The starting design was a 71-residue, three-helix minibinder modelled against a bacterial protein tyrosine phosphatase. All structures and binding outcomes described here were predicted by computer, not measured.

Target sequence: MELTAPYDNPYQGDTARVLFVCSVGLLRSPTAAAYFSGQGYNTRSCGSSVGMALIPISANLIEWAHQIVFMRYENKRETLALFQESDTVRDAIERKSVVFGIEDDFNYMQPELISELESCKHKLISVSRS

Starting binder sequence: NKLKKELEKQFDEILEPFLGYVKPLDNADKIPKPIENAYYQARAFFYELLKHGELKLYKKFQKIVHKELSQ

Co-folded model of the target and the binder:
Amino acid sequence: MELTAPYDNPYQGDTARVLFVCSVGLLRSPTAAAYFSGQGYNTRSCGSSVGMALIPISANLIEWAHQIVFMRYENKRETLALFQESDTVRDAIERKSVVFGIEDDFNYMQPELISELESCKHKLISVSRS
Amino acid sequence: NKLKKELEKQFDEILEPFLGYVKPLDNADKIPKPIENAYYQARAFFYELLKHGELKLYKKFQKIVHKELSQ
Repeated sequence: MELTAPYDNPYQGDTARVLFVCSVGLLRSPTAAAYFSGQGYNTRSCGSSVGMALIPISANLIEWAHQIVFMRYENKRETLALFQESDTVRDAIERKSVVFGIEDDFNYMQPELISELESCKHKLISVSRS
Repeated sequence: NKLKKELEKQFDEILEPFLGYVKPLDNADKIPKPIENAYYQARAFFYELLKHGELKLYKKFQKIVHKELSQ
């Protein structure tokens, strides 16, 4: 049996899919993705500054996500600007997103960044959606 | 120079597994661990380029990645 969209994988069930977004996608969002993956979330990371981002945010990533986490509000603003021509994508961003408010002051996996991420955990949807 | 050629070799070695993280996983499945590891290797590689001021190489490799993502 081939597994393609829109078919659900029978093993993917109810795990929350969370997309973490920072500017270039090299420090804060991959740290968040790794940290919360260790807590059972299905995570991905990307960047809102598409000129510099390793993986730029895309409509496919927005569709994939149950929740989108922006490290700062300017990441959300940049993302909304990218999709000015699609009300559907913009509505999905507004519906799915939260902002953690974590500054660009940390290295990858820095303990202080981990502490900031844990302090924002209450903003995440439940790891099990069922 | 010798450093730049080594960096180009490293990029060639990580590109294919890293693109597996981005291209075929547009469904709900959890990313397979080897592909997830390739993503974090790519992240580290790109961050080292930025940290050492290798912006020209960064942009070169970024364009290759983004071209593959648009297919």

The binder lay mostly across target loops. Its first helix set F18 against target L54 and I55, and the following loop ran past target R17, N42 and R44. Its second helix presented Y39, Y40, R43, F46 and Y47 to a largely nonpolar surface that included target L26, L27, P30 and L54. In its third helix, Y58, K59, Q62 and H66 hydrogen-bonded to the target backbone from G51 to L54. Each trial was compared with the parent sequence, the best design up to that point.

## Trial 1: Y39M

Y39M caused predicted affinity to fall sharply. Binder Y39 had rested against target P30 and I55 and hydrogen-bonded to S45, whereas methionine found no stable partner. The site appeared to favor an aromatic ring with a polar tip, a combination that methionine lacks.

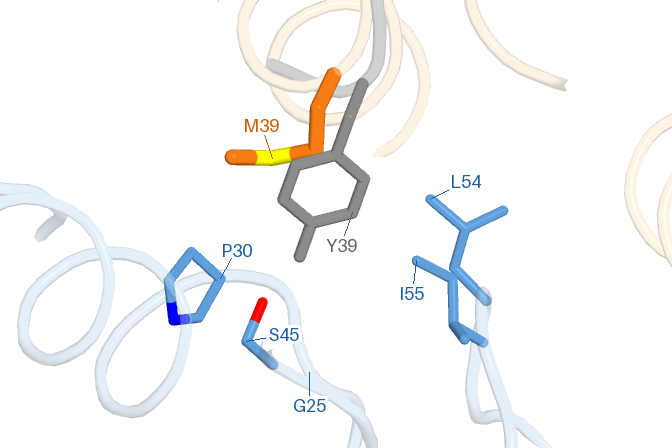
Binder edit Y39M, with the old side chain in gray, the new one in orange, and target G25, P30, S45, L54 and I55 in blue. Throughout, dashed lines are the polar contacts of just the one model drawn; a bond that most other predictions lack is treated as absent in the text.

## Trial 2: L25R and A42E

Predicted affinity fell with L25R in helix 1 and A42E in helix 2. The original residues had only grazed target R44 and L54, respectively; the arginine brushed target T4, and the glutamate made no lasting contact. The binder shifted, and its Y21 and I31 left target R44. Either new charge could have been responsible.

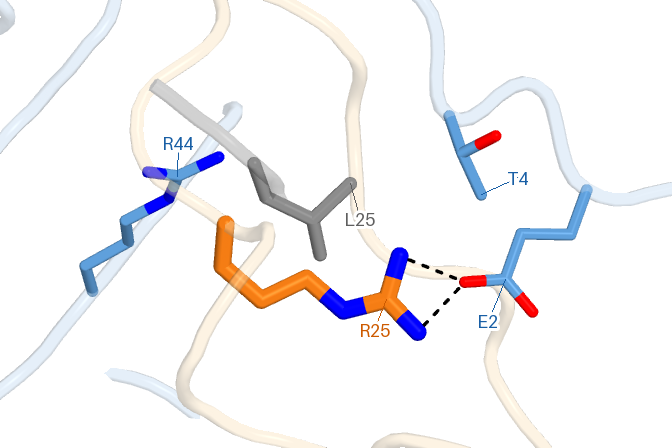
Binder edit L25R beside target E2, T4 and R44.

## Trial 3: K30Y

With K30Y, predicted affinity rose, and the variant became the parent sequence. The lysine, in the binder's loop, had touched target N42 and hydrogen-bonded to the backbone of target Y41. Tyrosine instead lay against target T4, D8, N9, P10 and Y11 and bonded to the backbone of Y7 and N9. Engaging this N-terminal stretch with a broad ring probably outweighed the contacts lost by binder Y21 and V22.

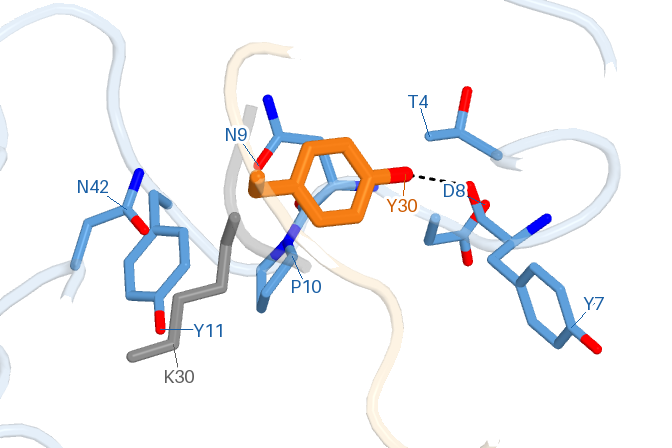
Binder edit K30Y among target T4, Y7, D8, N9, P10, Y11 and N42.

## Trial 4: Y30E and H66R

Combining Y30E with H66R brought a steep fall in predicted affinity. Glutamate kept none of the tyrosine's hold on the target's N-terminal stretch, and the binder moved. In helix 3, arginine still met target P56 and the A53 backbone, exchanging a bond to L54 for one to V50. The lost ring seemed the likelier cause, although the edits were not separated.

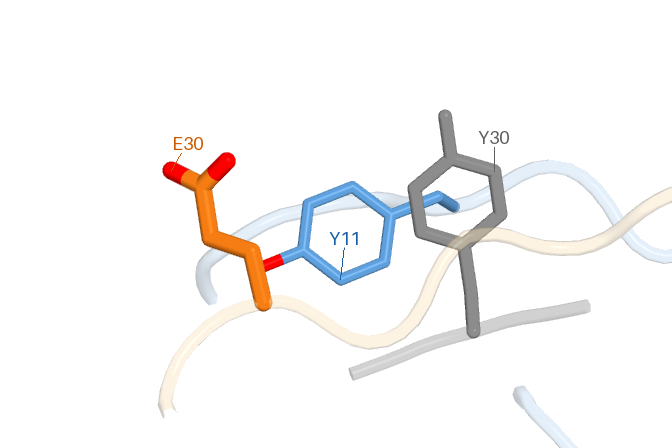
Binder edit Y30E near target Y11, with the old binder superimposed on the new pose.

## Trial 5: F18W and Y58M

Predicted affinity fell markedly after F18W and Y58M. Binder F18 had covered target L54 and I55, while binder Y58 had contacted target L26 and M52 and bonded to the M52 backbone. The variant could not be placed reliably, so its contacts were unknown. Tryptophan's bulk or the loss of the tyrosine ring and hydroxyl may have contributed.

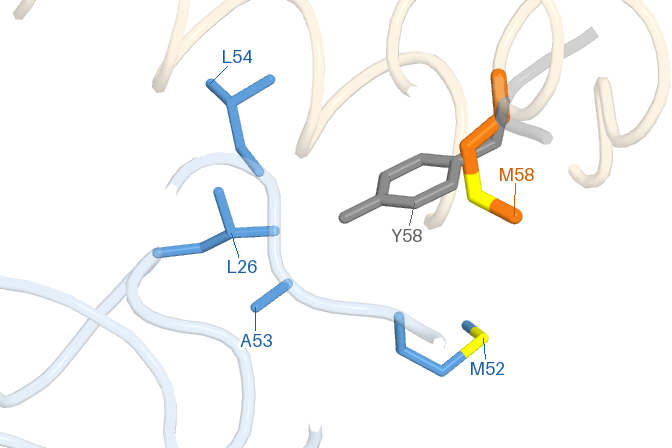
Binder edit Y58M with target L26, M52, A53 and L54.

## Trial 6: Y30K and Y39E

The pair Y30K and Y39E produced a large fall in predicted affinity. The restored lysine had no persistent partner in a shifted pose. Binder Y39 had bonded to target S45 and the G25 backbone while touching L54 and I55, but glutamate only skimmed S45. Both edits plausibly mattered, since single edits had favored tyrosine at each position.

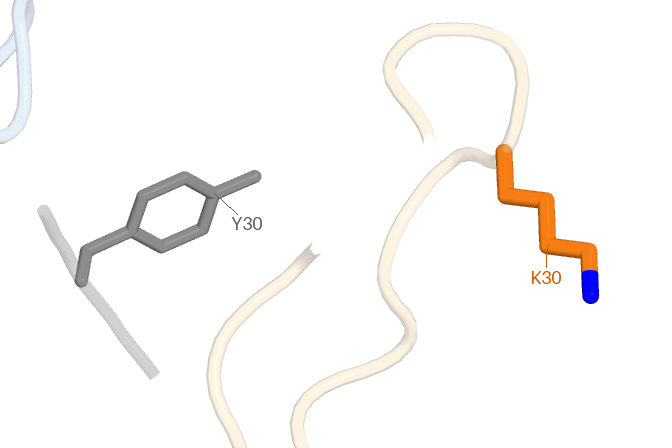
Binder edit Y30K, with the old binder overlaid on the new pose and no target residue near enough to draw.

## Trial 7: K59M

K59M alone made predicted affinity fall. Methionine preserved this helix 3 position's contact with target M52 but could not reproduce lysine's hydrogen bond to the backbone of target G51. With no other contact changed, the result suggested that the charged amino group was useful here.

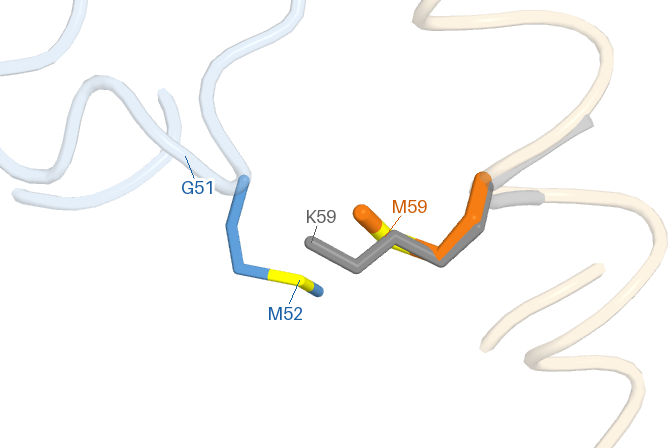
Binder edit K59M next to target G51 and M52.

## Trial 8: F18M and G20K

A fall in predicted affinity followed the helix 1 edits F18M and G20K. Methionine still reached target L54 and I55, and lysine lightly touched target M1, where glycine had lacked a regular partner. Elsewhere, binder Y30 lost target D8, and binder H66 lost its bond to the target L54 backbone. A flexible chain may have seated the helix less well than a ring, though G20K could also have been responsible.

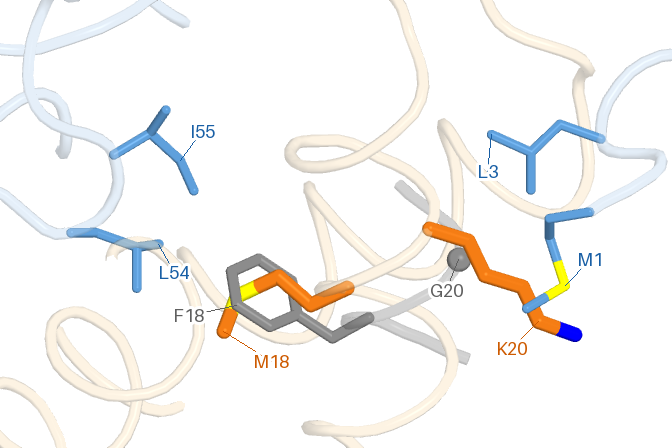
Binder edits F18M and G20K with target M1, L3, L54 and I55.

## Trial 9: A28M and D29Y

When the binder's loop received A28M and D29Y, predicted affinity fell. Both positions kept their backbone hydrogen bonds, and the new tyrosine added contacts with target Q12 and R17. Neighboring binder Y30 also gained target Q12, but lost T4 and its bonds to the Y7 and N9 backbone. The added contacts seemed to come at the expense of a better arrangement.

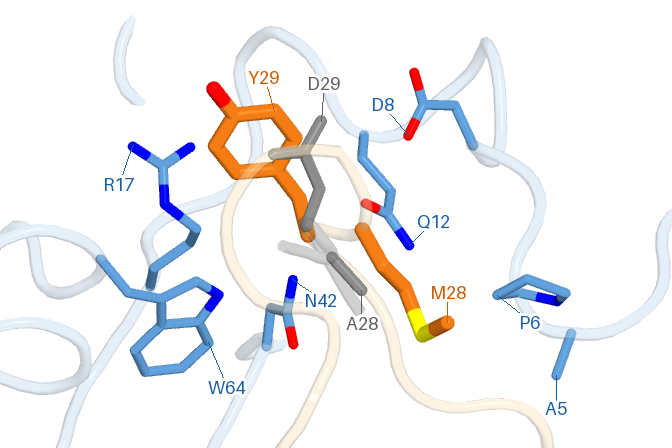
Binder edits D29Y and A28M amid target residues including Q12, R17, N42 and W64.

## Trial 10: Y39L and Y58L

Predicted affinity fell heavily with Y39L and Y58L. Each tyrosine had combined nonpolar contact with hydrogen bonding, Y39 to target G25 and S45 and Y58 to target M52. No dependable binding geometry emerged for the variant. Leucine is shorter and has no hydroxyl, so hydrophobicity alone was probably insufficient at one or both sites.

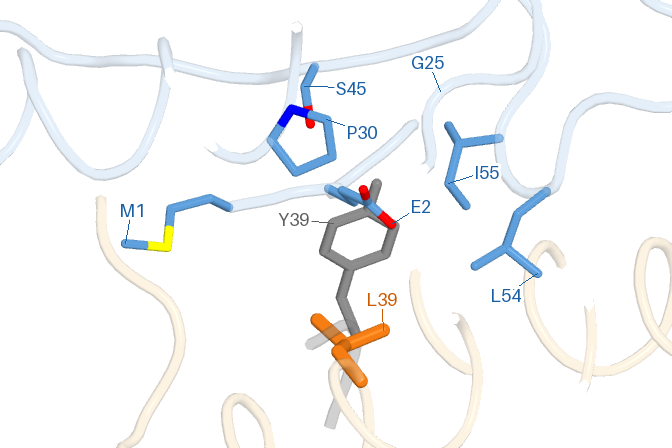
Binder edit Y39L with target residues including G25, P30, S45, L54 and I55.

## Trial 11: L69Q

L69Q, near the end of helix 3, led to a fall in predicted affinity. Leucine had leaned against target P56, whereas glutamine made only glancing contact with I55 and P56, consistent with a preference for a nonpolar partner. The distant binder residues Y30 and P32 also lost target T4, which the local change did not readily explain.

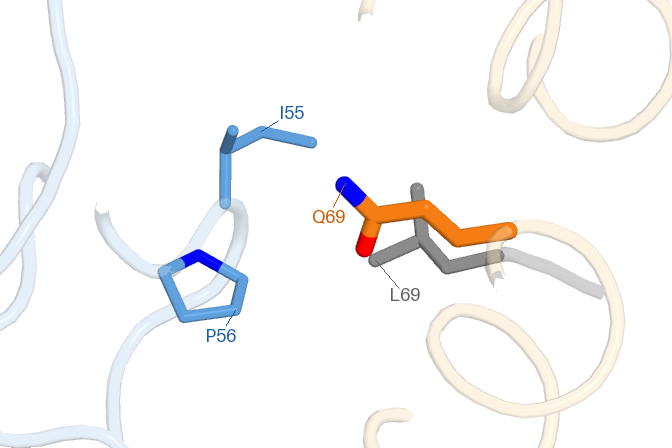
Binder edit L69Q alongside target I55 and P56.

## Trial 12: D26L and Y47R

D26L together with Y47R made predicted affinity fall steeply. Binder D26, in helix 1, had hydrogen-bonded to target N60, and binder Y47 had lain against target L27. The variant's placement was uncertain. Leucine cannot form that side-chain bond, and arginine may have suited the nonpolar neighbor poorly, but neither effect was isolated.

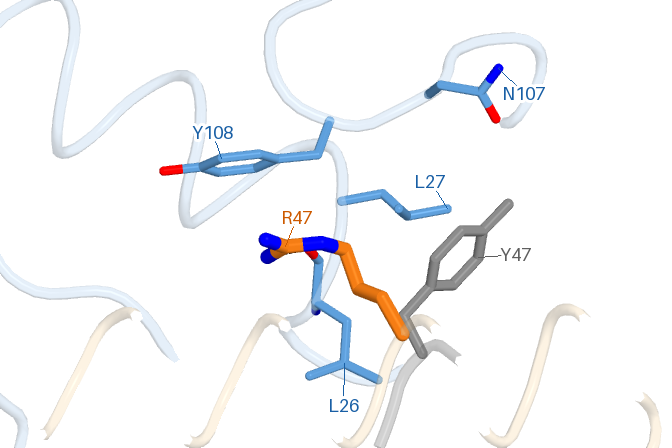
Binder edit Y47R with target L26, L27, N107 and Y108.

## Trial 13: F18Y and F46Y

After F18Y and F46Y, predicted affinity fell far below that of the parent sequence. Both phenylalanines had contacted target L54, with binder F18 also meeting target I55 and binder F46 meeting target L26. No reliable complex was obtained. The added hydroxyls may have lacked room or hydrogen-bond partners at one or both sites.

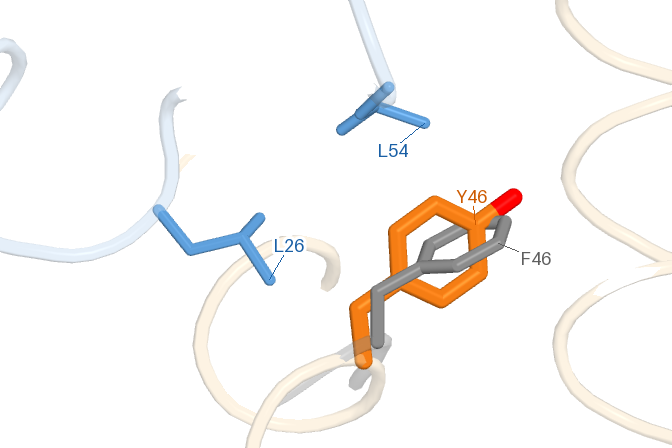
Binder edit F46Y beside target L26 and L54.

## Trial 14: D26N and F46Q

Predicted affinity rose with D26N and F46Q, and both entered the parent sequence. Asparagine kept the bond to target N60, and glutamine kept the contacts with target L26 and L54, so position 46 did not require a ring. Binder K33 gained a bond to target S37, and binder Y39 settled against target P30 and S45. These adjustments may have explained the rise, which could not be assigned to either edit.

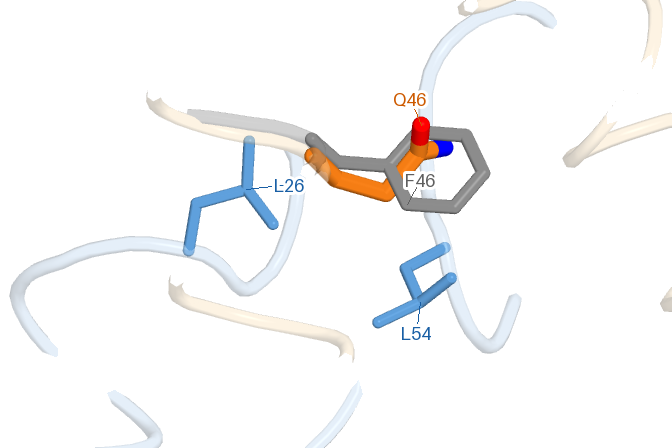
Binder edit F46Q beside target L26 and L54.

## Trial 15: F61L and Q62D

The helix 3 edits F61L and Q62D gave a pronounced fall in predicted affinity. Binder F61 had touched target L54, and binder Q62 had bonded to the backbone of target G51, M52 and A53. The variant had no well-defined placement. Aspartate is shorter than glutamine and lacks its hydrogen-bond donor, a plausible cause, although losing the ring at 61 may also have mattered.

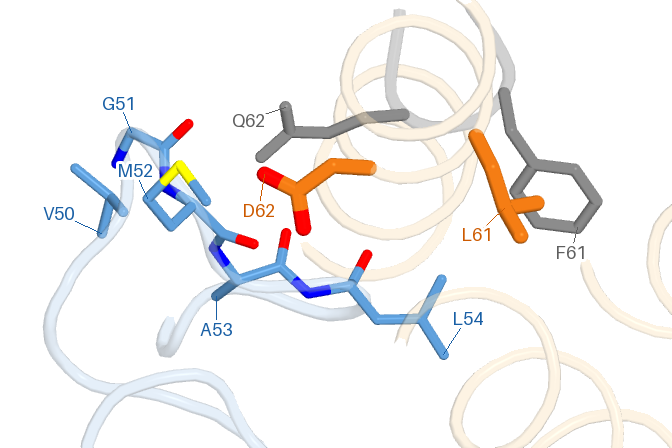
Binder edits Q62D and F61L near target V50 through L54, with the variant superimposed on the earlier design's pose.

## Trial 16: P24W and P34E

P24W and P34E brought a rise in predicted affinity and were carried forward together. In helix 1, tryptophan retained proline's contact with target L3 and extended to Y7. In helix 2, glutamate touched target Y7, as proline had. Binder L25 gained target L61, while binder N26 lost its bond to target N60. The larger aromatic surface may have helped, as may the removal of prolines from helices.

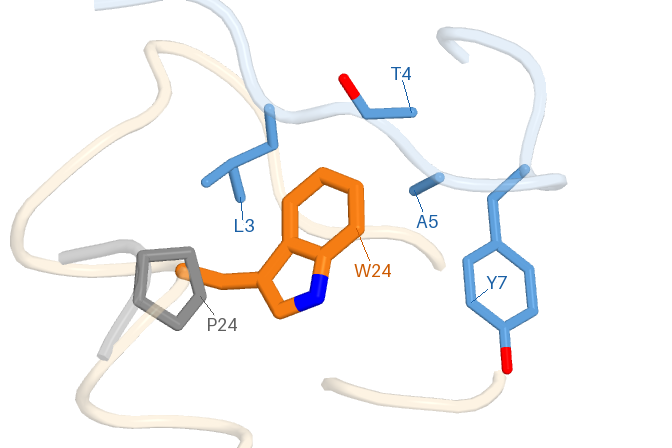
Binder edit P24W with target L3, T4, A5 and Y7.

## Trial 17: E34V

E34V left predicted affinity essentially unchanged, and the parent sequence kept glutamate. Valine contacted target Y7 just as glutamate had, suggesting that the negative charge contributed little.

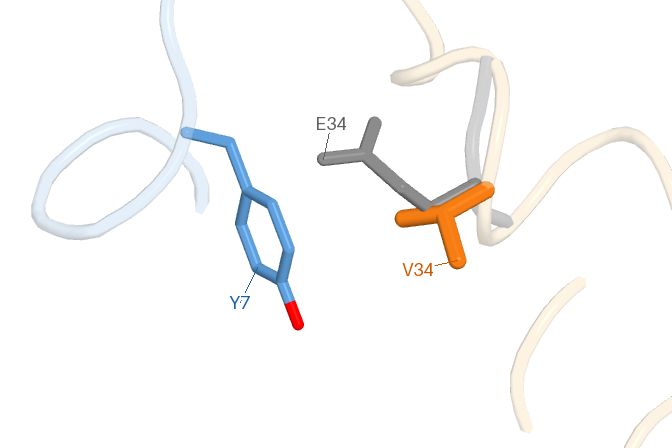
Binder edit E34V next to target Y7.

## Trial 18: E34R

Predicted affinity held about level with E34R, which was not adopted. Arginine lost the contact with target Y7, and binder Y30 lost target Y11, at no evident cost. This tolerance suggested that the rise in trial 16 came from W24 or from proline removal rather than from glutamate itself.

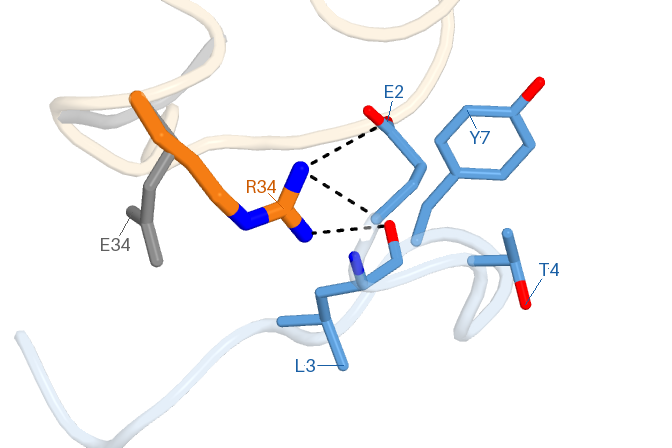
Binder edit E34R with target E2, L3, T4 and Y7.

## Final design and interface preferences

The best design carried K30Y, D26N, F46Q, P24W and P34E, and its predicted affinity was far above that of the starting design.

Final binder sequence: NKLKKELEKQFDEILEPFLGYVKWLNNADYIPKEIENAYYQARAFQYELLKHGELKLYKKFQKIVHKELSQ

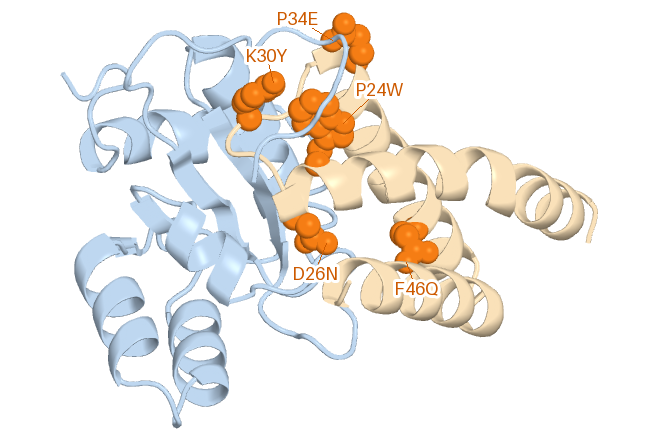
The whole final complex, with the target in pale blue, the binder in pale orange, and side chains that differ from the start as orange spheres.

The predictions favored a binder that covered the target's nonpolar L26, P30, M52, L54, I55 and P56 while hydrogen-bonding to the nearby backbone. Single edits gave the clearest support: tyrosine at binder position 39 for target P30 and S45, lysine at 59 for the target G51 backbone, and leucine at 69 for target P56. Paired edits suggested, less firmly, keeping phenylalanine at binder positions 18 and 61, tyrosine at 47 and 58, and the hydrogen-bond donors Q62 and H66. Binder Y40 and R43 also bonded to the target backbone but were never varied.

The predictions also favored aromatic side chains facing the target's N-terminal stretch, namely tyrosine at binder position 30 and probably tryptophan at 24. Binder position 46 accepted glutamine when paired with asparagine at 26, and position 34 tolerated acidic, nonpolar and basic residues alike.

The changes to avoid, according to the predictions, were replacing interface tyrosines with aliphatic or charged residues and removing hydrogen-bond donors from helix 3. Also disfavored, though tested only as pairs, were new charges at binder positions 25 and 42, added hydroxyls on the rings at 18 and 46, and bulkier residues at 28 and 29, beside Y30.